Shaping a minibinder for an Eggerthellaceae exonuclease domain

How does a small helical protein fit a surface where acids, bases and oily side chains lie close together? It has to cover the nonpolar groups while leaving the charged ones a partner or access to water. That is the problem posed by this site on an exonuclease domain-containing protein from Eggerthellaceae.

Target sequence: MDGYLFLDVEWADAKRHICSIAYQRTNYDGDLLDSCYQLVNPLCDFDPMTQRVHGITEEMVAHEPTFDVVWNEALGGLVESNVVVAHCAKTADCPAIYRSLEYVEIEMPELLYIDTGEMAKRVLGGRKFGLSICCDRYGISLDRHHDALCDTNACRELFWRLAEETEVPAPRPYVFGGGSGRSRGRW

Starting binder, 67 residues: MPTREEKVEFVNEMVDEEFEDFIEYLIDRFEDINGNKPESDEEIEQIRKKFQPYFEEWRKELLAEVQ

The predicted pose of the binder on its target:
Amino acid sequence: MDGYLFLDVEWADAKRHICSIAYQRTNYDGDLLDSCYQLVNPLCDFDPMTQRVHGITEEMVAHEPTFDVVWNEALGGLVESNVVVAHCAKTADCPAIYRSLEYVEIEMPELLYIDTGEMAKRVLGGRKFGLSICCDRYGISLDRHHDALCDTNACRELFWRLAEETEVPAPRPYVFGGGSGRSRGRW
Amino acid sequence: MPTREEKVEFVNEMVDEEFEDFIEYLIDRFEDINGNKPESDEEIEQIRKKFQPYFEEWRKELLAEVQ
């Protein structure tokens, strides 16, 4: 693995069709190597409640590439060569990638991830570890309205602050549906 | 080799988990947007009721593929 890929995705509906991707790629020392924000045409209608989360509209994505194009041209190689780091990676970003790859009929490669929400649980205790709450605890600025990469930047800062207080966990392979302890391969 | 019954159980657990994860994500993001004010129990129930049919339809699709 070449380094870290700090990742945040947004999706249009309950099926998790991705409509935006933000990433910051670093080496293992944390030096920023690349940064990207890419809107994605999810090829579906937006649910108003998911749209309320991110404000992305059908008009904004109408002429943007579909997920298979973004994956094949950039994101796929980055995911294969880097450890994915996301806040709630296991329950949000990784499932969204899995579901979106399924819809475009691309087999998901091995994705290794670290979940900063899980790291925060170890260090801070308590029940809720949303990105905003964690950032408040560390004094990390979360500019929610000006930078499409805002959550990715905040996740990257949070990761390093947590790494000062706990051992960085070994990256885990993502398995869709593996939370029950009865995970099976495709039948 | 998993039995048909084991495959059905896996599908049900997977869909249940994805539903709860999706709902929790929405609730947490709404709380963040609203200055860390949590959604009321009534608002949470309305969100769950809105999305439950989508996940029940997905469950039916997955179960129809089980052999």

All structures here are computed, and effects on binding are inferred from those models rather than measured. Each step alters the best design so far, and its substitutions are carried forward only if they are predicted to improve on it.

Which is expected to bind more strongly, the K50H variant or the starting design? Prediction: the variant. Lys50, in the binder's second helix, forms a salt bridge with the target's Asp47 and rests on its Met49. Histidine hydrogen-bonds to Asp47 and packs against both residues, which suggests that a compact polar ring suits this spot better than a flexible charged chain. Elsewhere, binder Phe22 gains contact with target Arg16, binder Phe22 and Leu26 leave target Thr50, and binder Tyr25 loses its hydrogen bond to target Glu10. K50H is carried forward.

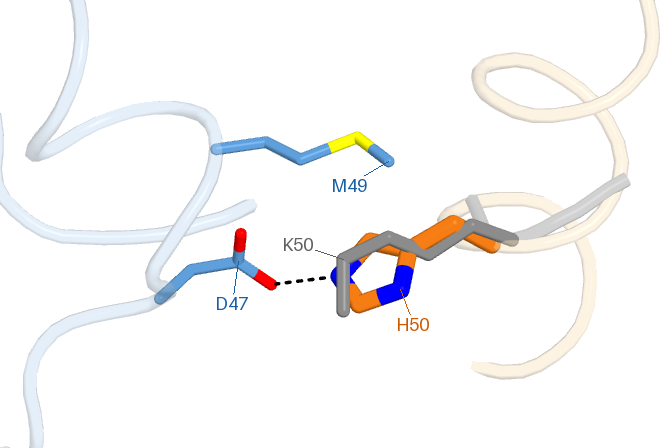
K50H beside target Asp47 and Met49, with the old side chain gray, the new one orange and target residues blue. Here and below, any dashes link polar atoms that lie close in one sampled model; a bond that most other predictions lack is treated as absent in the text.

Should E31Q/W58K keep, gain or lose binding? Prediction: it is likely to lose binding. In the binder's first helix, Glu31 gives up a salt bridge with target Lys128, and glutamine only grazes target Ile133. In the second, Trp58 lies against target Arg99 and Phe176, whereas lysine loses that packing and brings a positive charge near Arg99. Binder Glu18 also loses its salt bridge to target Arg16, and binder Arg29 nears the like charge of target Arg144. Either substitution could be responsible, and both are dropped.

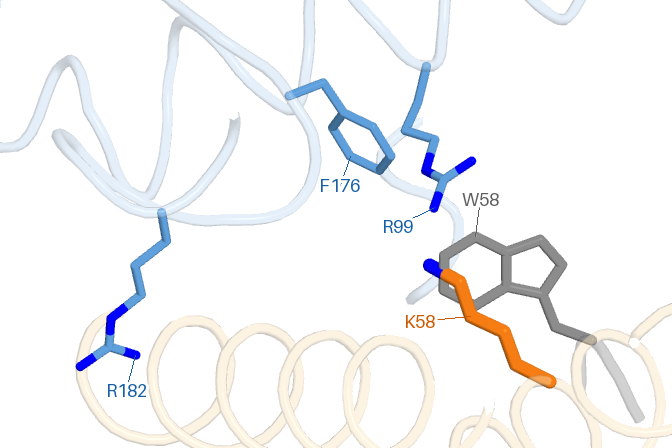
W58K with target Arg99, Phe176 and Arg182.

Is E18N expected to bind worse than the best design so far? Prediction: no, it is equivalent. Glu18, in the binder's first helix, forms salt bridges with target Arg16 and Arg99. Asparagine is left with a backbone hydrogen bond involving Arg16. The charge thus seems dispensable, perhaps because water competes for these groups. Glu18 stays.

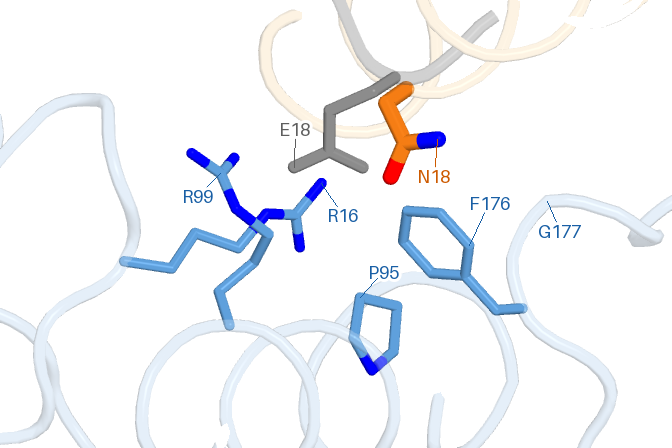
E18N with target Arg16, Pro95, Arg99, Phe176 and Gly177.

How does Y25Q/N36D compare with the best design so far in predicted binding? Prediction: they look equivalent. Tyr25, in the binder's first helix, packs against target Trp11 and Ala92. Glutamine instead meets Cys88, Thr91 and Ala92, hydrogen-bonding to Thr91. In the binder's loop, aspartate keeps Asn36's contact with target Ile133 but loses the hydrogen bond to Ser132 and sits near the like charge of Asp136. Gains and losses may cancel, and neither substitution is kept.

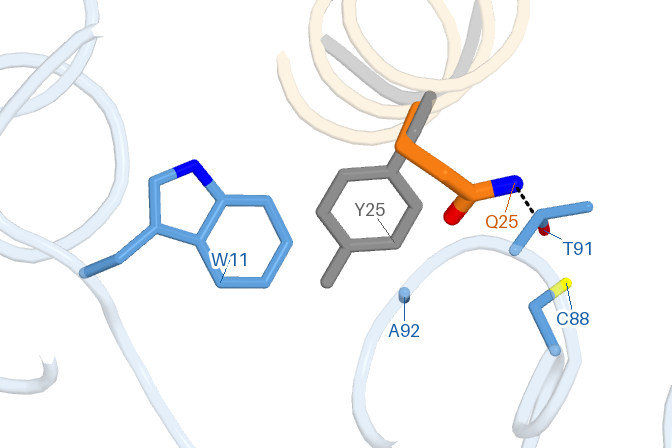
Y25Q with target Trp11, Cys88, Thr91 and Ala92.

Would F10Y keep, gain or lose binding? Prediction: a loss is likely. Phe10, early in the binder's first helix, has no consistent partner in the current model, while tyrosine packs against target Trp187. Binder Met14 gains contact with target Gly177, and binder Asn36 loses its hydrogen bond to target Ser132. That bond also disappears in the previous step without a net cost, so the contacts do not explain this result. Phe10 stays.

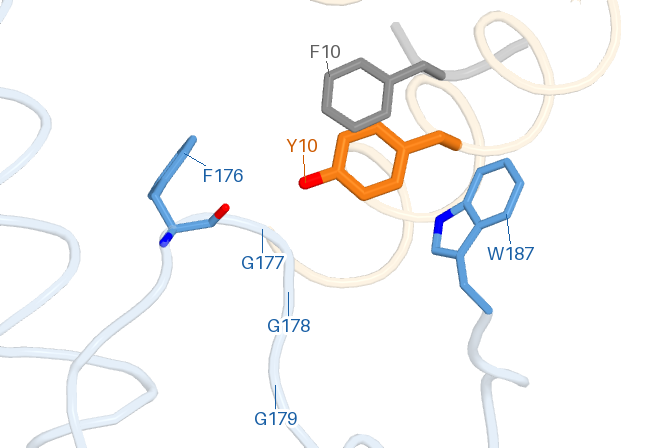
F10Y with target Phe176, Gly177, Gly178, Gly179 and Trp187.

Does D28N/R29N weaken predicted binding? Prediction: yes, it does. Both positions lie in the binder's first helix, and position 28 has no steady partner before or after. Arg29, however, forms a salt bridge with target Glu10 and packs against Val53, while the shorter, neutral asparagine only brushes Val53 and Arg144. The binder shifts on the target: its Glu31 trades target Lys128 for Arg144, and its Asp32 and Asn36 let go of target Ser132. Losing an arginine anchor is the plausible cause, though the pair is not separated. Both are dropped.

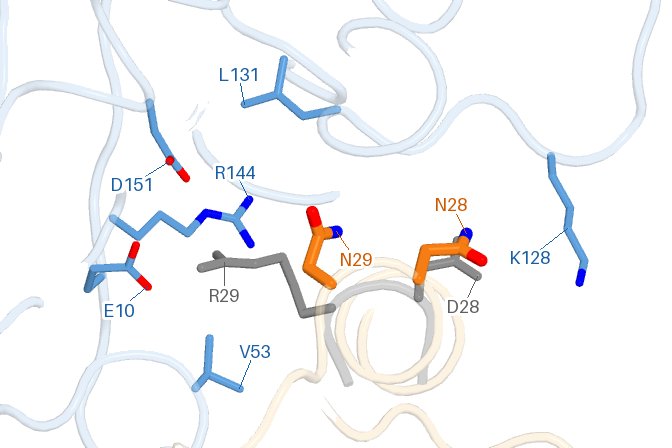
D28N/R29N with target Glu10, Val53, Lys128, Leu131, Arg144 and Asp151.

Which should bind more strongly, Y54R or the best design so far? Prediction: neither. Tyr54, in the binder's second helix, rests on target Ala14. Arginine keeps that contact and adds a salt bridge to target Asp47, which may only repay the cost of restraining a long, well-hydrated side chain. Tyr54 stays.

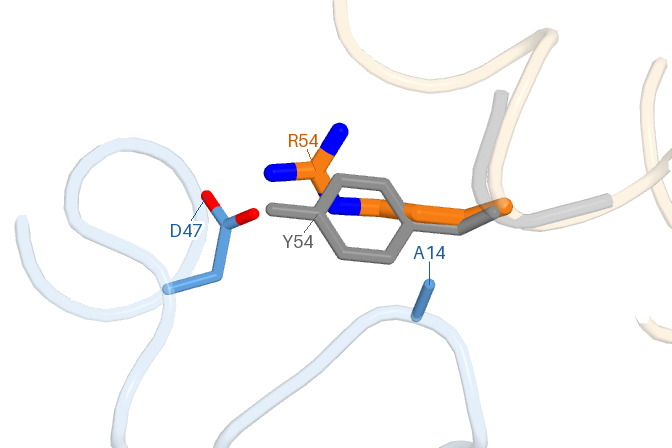
Y54R with target Ala14 and Asp47.

Is N36G/Y54Q expected to keep, gain or lose binding? Prediction: it is likely to keep it. Glycine in the binder's loop gives up Asn36's hydrogen bond to target Ser132 and its packing on Ile133. Glutamine at binder position 54 still touches target Ala14. The loop contacts appear to add little, and covering a small methyl group seems not to require a ring. Neither substitution is kept.

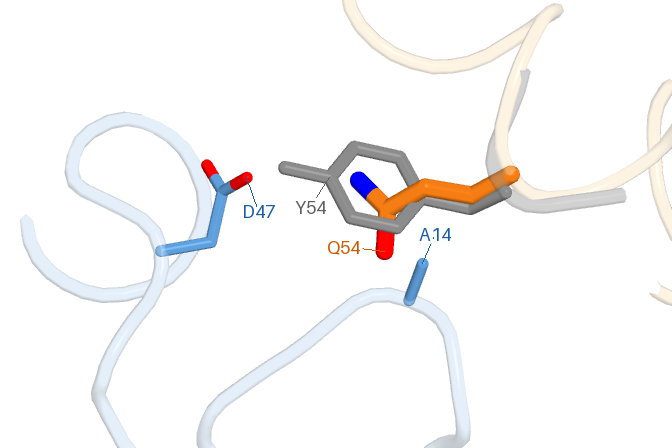
Y54Q with target Ala14 and Asp47.

Is M14L/E39L expected to bind worse than the best design so far? Prediction: no, it binds better. In the binder's first helix, leucine packs against target Phe176 just as Met14 does. In the binder's loop, Glu39 loses its salt bridge with target Arg52, and leucine finds no lasting partner. Branched leucine is less flexible than methionine and might settle more readily against Phe176, but the contacts show no clear reason for the gain, and neither substitution can be credited alone. Both are carried forward.

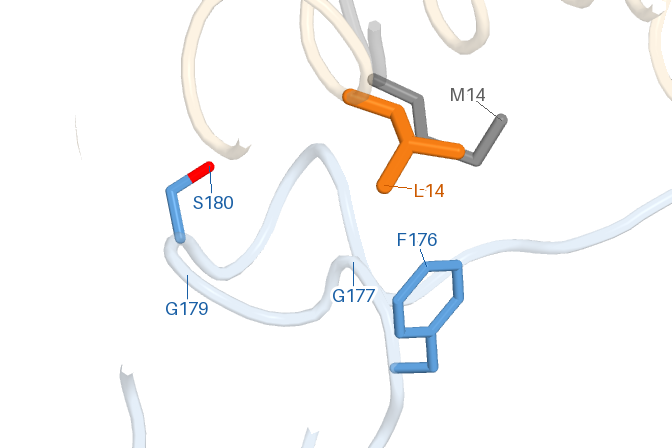
M14L with target Phe176, Gly177, Gly179 and Ser180.

How does P2K rank against the best design so far in predicted binding? Prediction: they look equivalent. Pro2, in the loop that opens the binder, packs against target Trp187, which lysine only grazes. Binder Glu13 meanwhile gains contact with target Arg182. Contact between two chain ends, which are often mobile, may count for little. Pro2 stays.

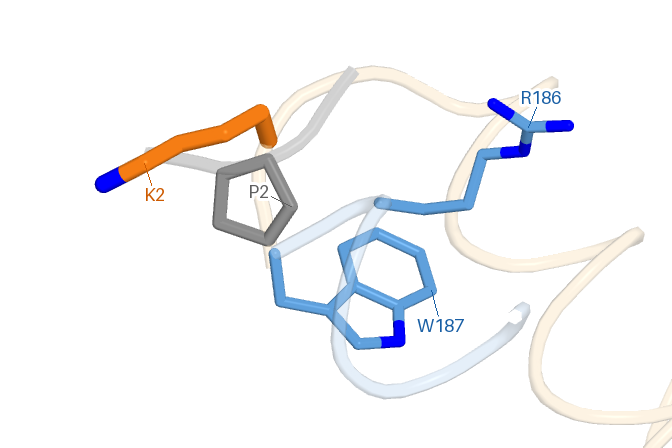
P2K with target Arg186 and Trp187.

Should E18R/Y25L keep, gain or lose binding? Prediction: it is likely to lose binding. Binder Glu18 pairs with target Arg16 and packs against Phe176, whereas arginine merely skims the target loop from Phe176 to Gly179. Leucine at binder position 25 leaves target Trp11 and lies against Cys88, Thr91 and Ala92. Binder Asp32 gains a hydrogen bond to target Ser132. Since neutral asparagine at 18 is tolerated, and a glutamine at 25 leaves Trp11 without a net cost, the reversed charge near Arg16 is the likelier cause, though it is not tested alone. Both are dropped.

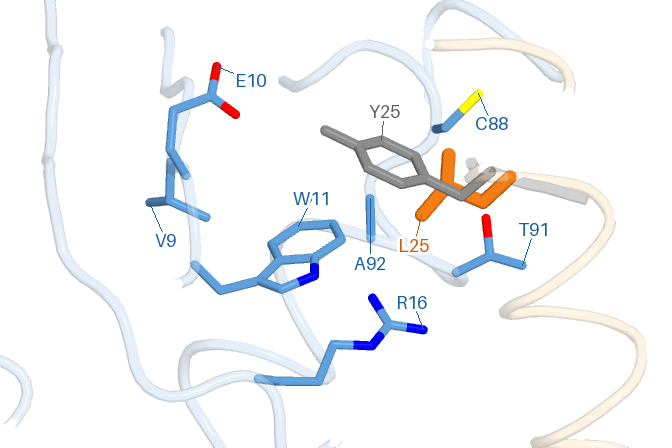
Y25L with target Val9, Glu10, Trp11, Arg16, Cys88, Thr91 and Ala92.

Does Y25R weaken predicted binding? Prediction: no, it is equivalent. Arginine packs against target Trp11 and Ala92 as binder Tyr25 does, and binder Ile33 gains contact with target Val53. Its long chain and flat tip can presumably stand in for the ring. Tyr25 stays.

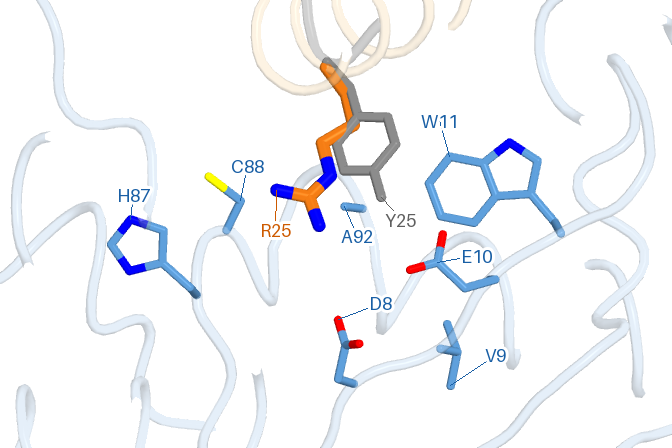
Y25R with target Asp8, Val9, Glu10, Trp11, His87, Cys88 and Ala92.

Which is expected to bind more strongly, F10W or the best design so far? Prediction: neither. Binder Phe10 now packs against target Arg186 and Trp187, and tryptophan keeps only the Trp187 contact. The larger ring offers no evident advantage, yet its tolerance argues against size alone as the reason tyrosine fares worse. Phe10 stays.

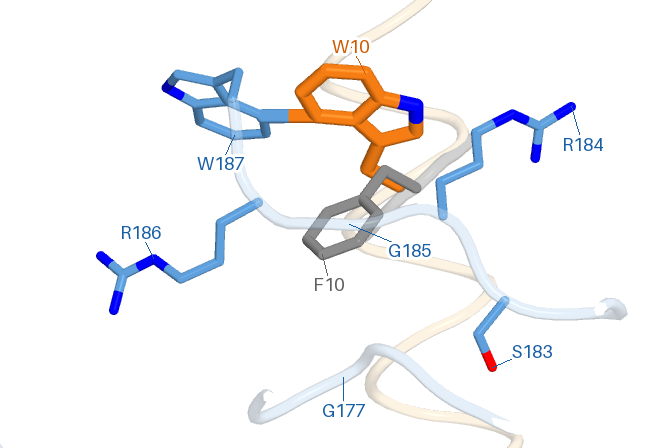
F10W with target Gly177 and the stretch from Ser183 to Trp187.

Would L26M keep, gain or lose binding? Prediction: it is likely to keep it. Leu26, in the binder's first helix, lightly touches target Thr50 and Val53. Methionine reaches farther and packs against Met49 and Thr50, but its greater flexibility may offset the closer fit. Leu26 stays.

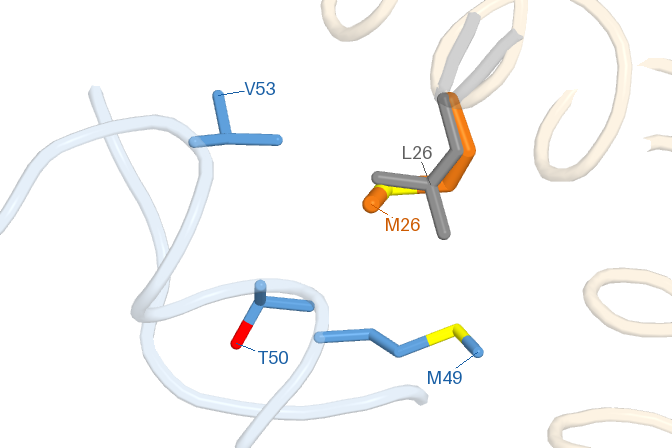
L26M with target Met49, Thr50 and Val53.

Is D32E/I33L expected to bind worse than the best design so far? Prediction: no, it is equivalent. Near the end of the binder's first helix, Asp32 hydrogen-bonds to the backbone of target Ser132 and forms a salt bridge with Arg144. Glutamate keeps both and also reaches the backbone of Leu131. Next door, leucine turns Ile33's glancing contact with target Val53 into proper packing. The chemistry is largely preserved, which may be why little changes. Neither is kept.

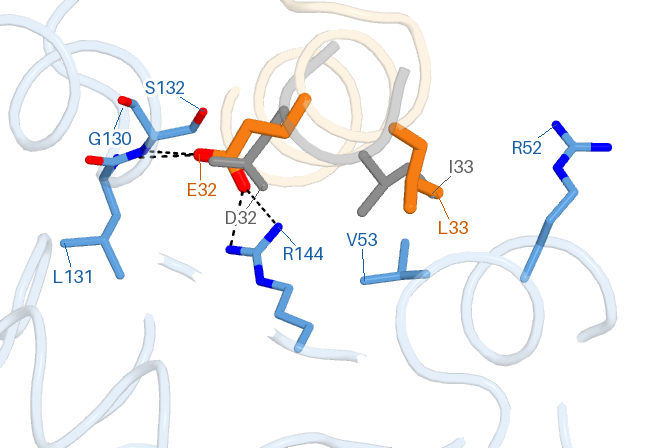
D32E/I33L with target Arg52, Val53, Gly130, Leu131, Ser132 and Arg144.

How does D21F compare with the best design so far in predicted binding? Prediction: they look equivalent. At position 21 of the binder's first helix, aspartate and phenylalanine both pack against target Thr91. The ring finds no further partner, suggesting there is little extra nonpolar surface to cover. Asp21 stays.

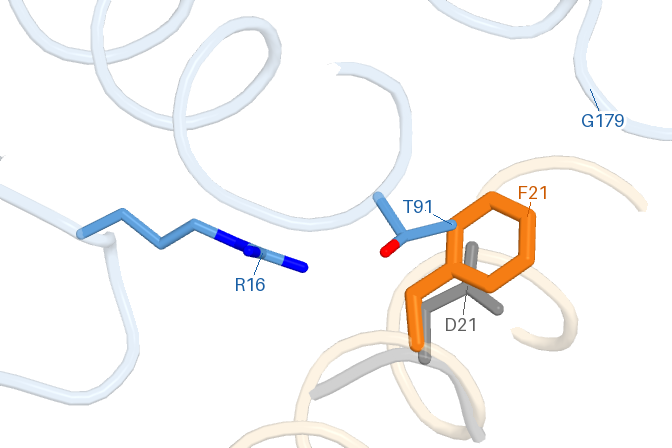
D21F with target Arg16, Thr91 and Gly179.

Is N36L/Y54H expected to keep, gain or lose binding? Prediction: it is likely to keep it. Binder Asn36 now hydrogen-bonds to target Ser132 and Asp136 and touches Ile133. Leucine gives up those bonds and packs against Ser132 and Ile133, while binder Asp32 loses its hydrogen bond to the Ser132 backbone. Histidine at binder position 54 still covers target Ala14. Both positions again seem permissive, and neither substitution is kept.

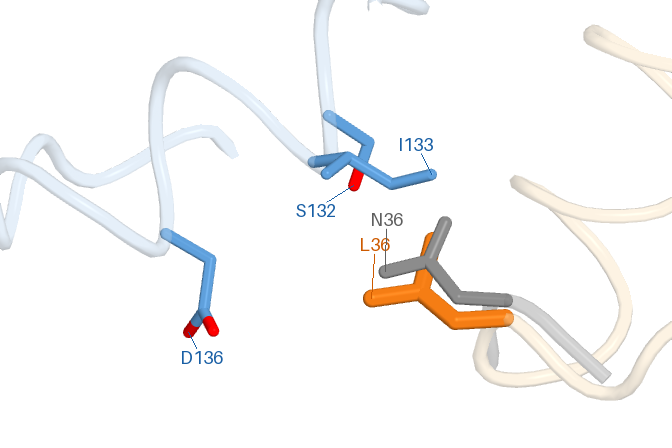
N36L with target Ser132, Ile133 and Asp136.

The best design overall carries M14L/E39L/K50H. It is predicted to bind far better than the starting design, and its interface is modelled with confidence.

Final sequence: MPTREEKVEFVNELVDEEFEDFIEYLIDRFEDINGNKPLSDEEIEQIRKHFQPYFEEWRKELLAEVQ

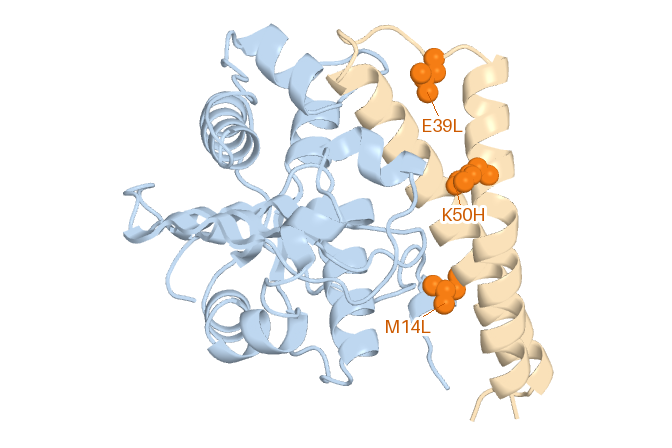
The final complex, with the target pale blue, the binder pale orange and side chains that differ from the start as orange spheres.

What does this target want from a binder? The predictions favor nonpolar packing flanked by well-placed charges. In the final model, binder Phe22, Phe30, Ile47 and Phe51 together cover target Trp11, Ala14, Met49 and Val53, though none is tested by substitution. Binder Leu14 and Trp58 lie against target Phe176. Histidine at binder position 50, combining a hydrogen bond with packing at target Asp47 and Met49, is the one substitution that improves predicted binding alone. Leucines at 14 and 39 are favored as a pair.

The models also favor keeping binder Arg29 opposite target Glu10 and an acid at 31 opposite target Lys128, although both lessons come from paired substitutions. An acid of either length serves at binder position 32, near target Arg144. Positions 21, 25, 36 and 54 accept varied chemistry, and extra contacts alone do not ensure a predicted gain. The predictions argue against tyrosine at binder position 10 and, less directly, against shortening and neutralizing Arg29 or placing positive side chains at 18 and 58, which face the target's Arg16 and Arg99.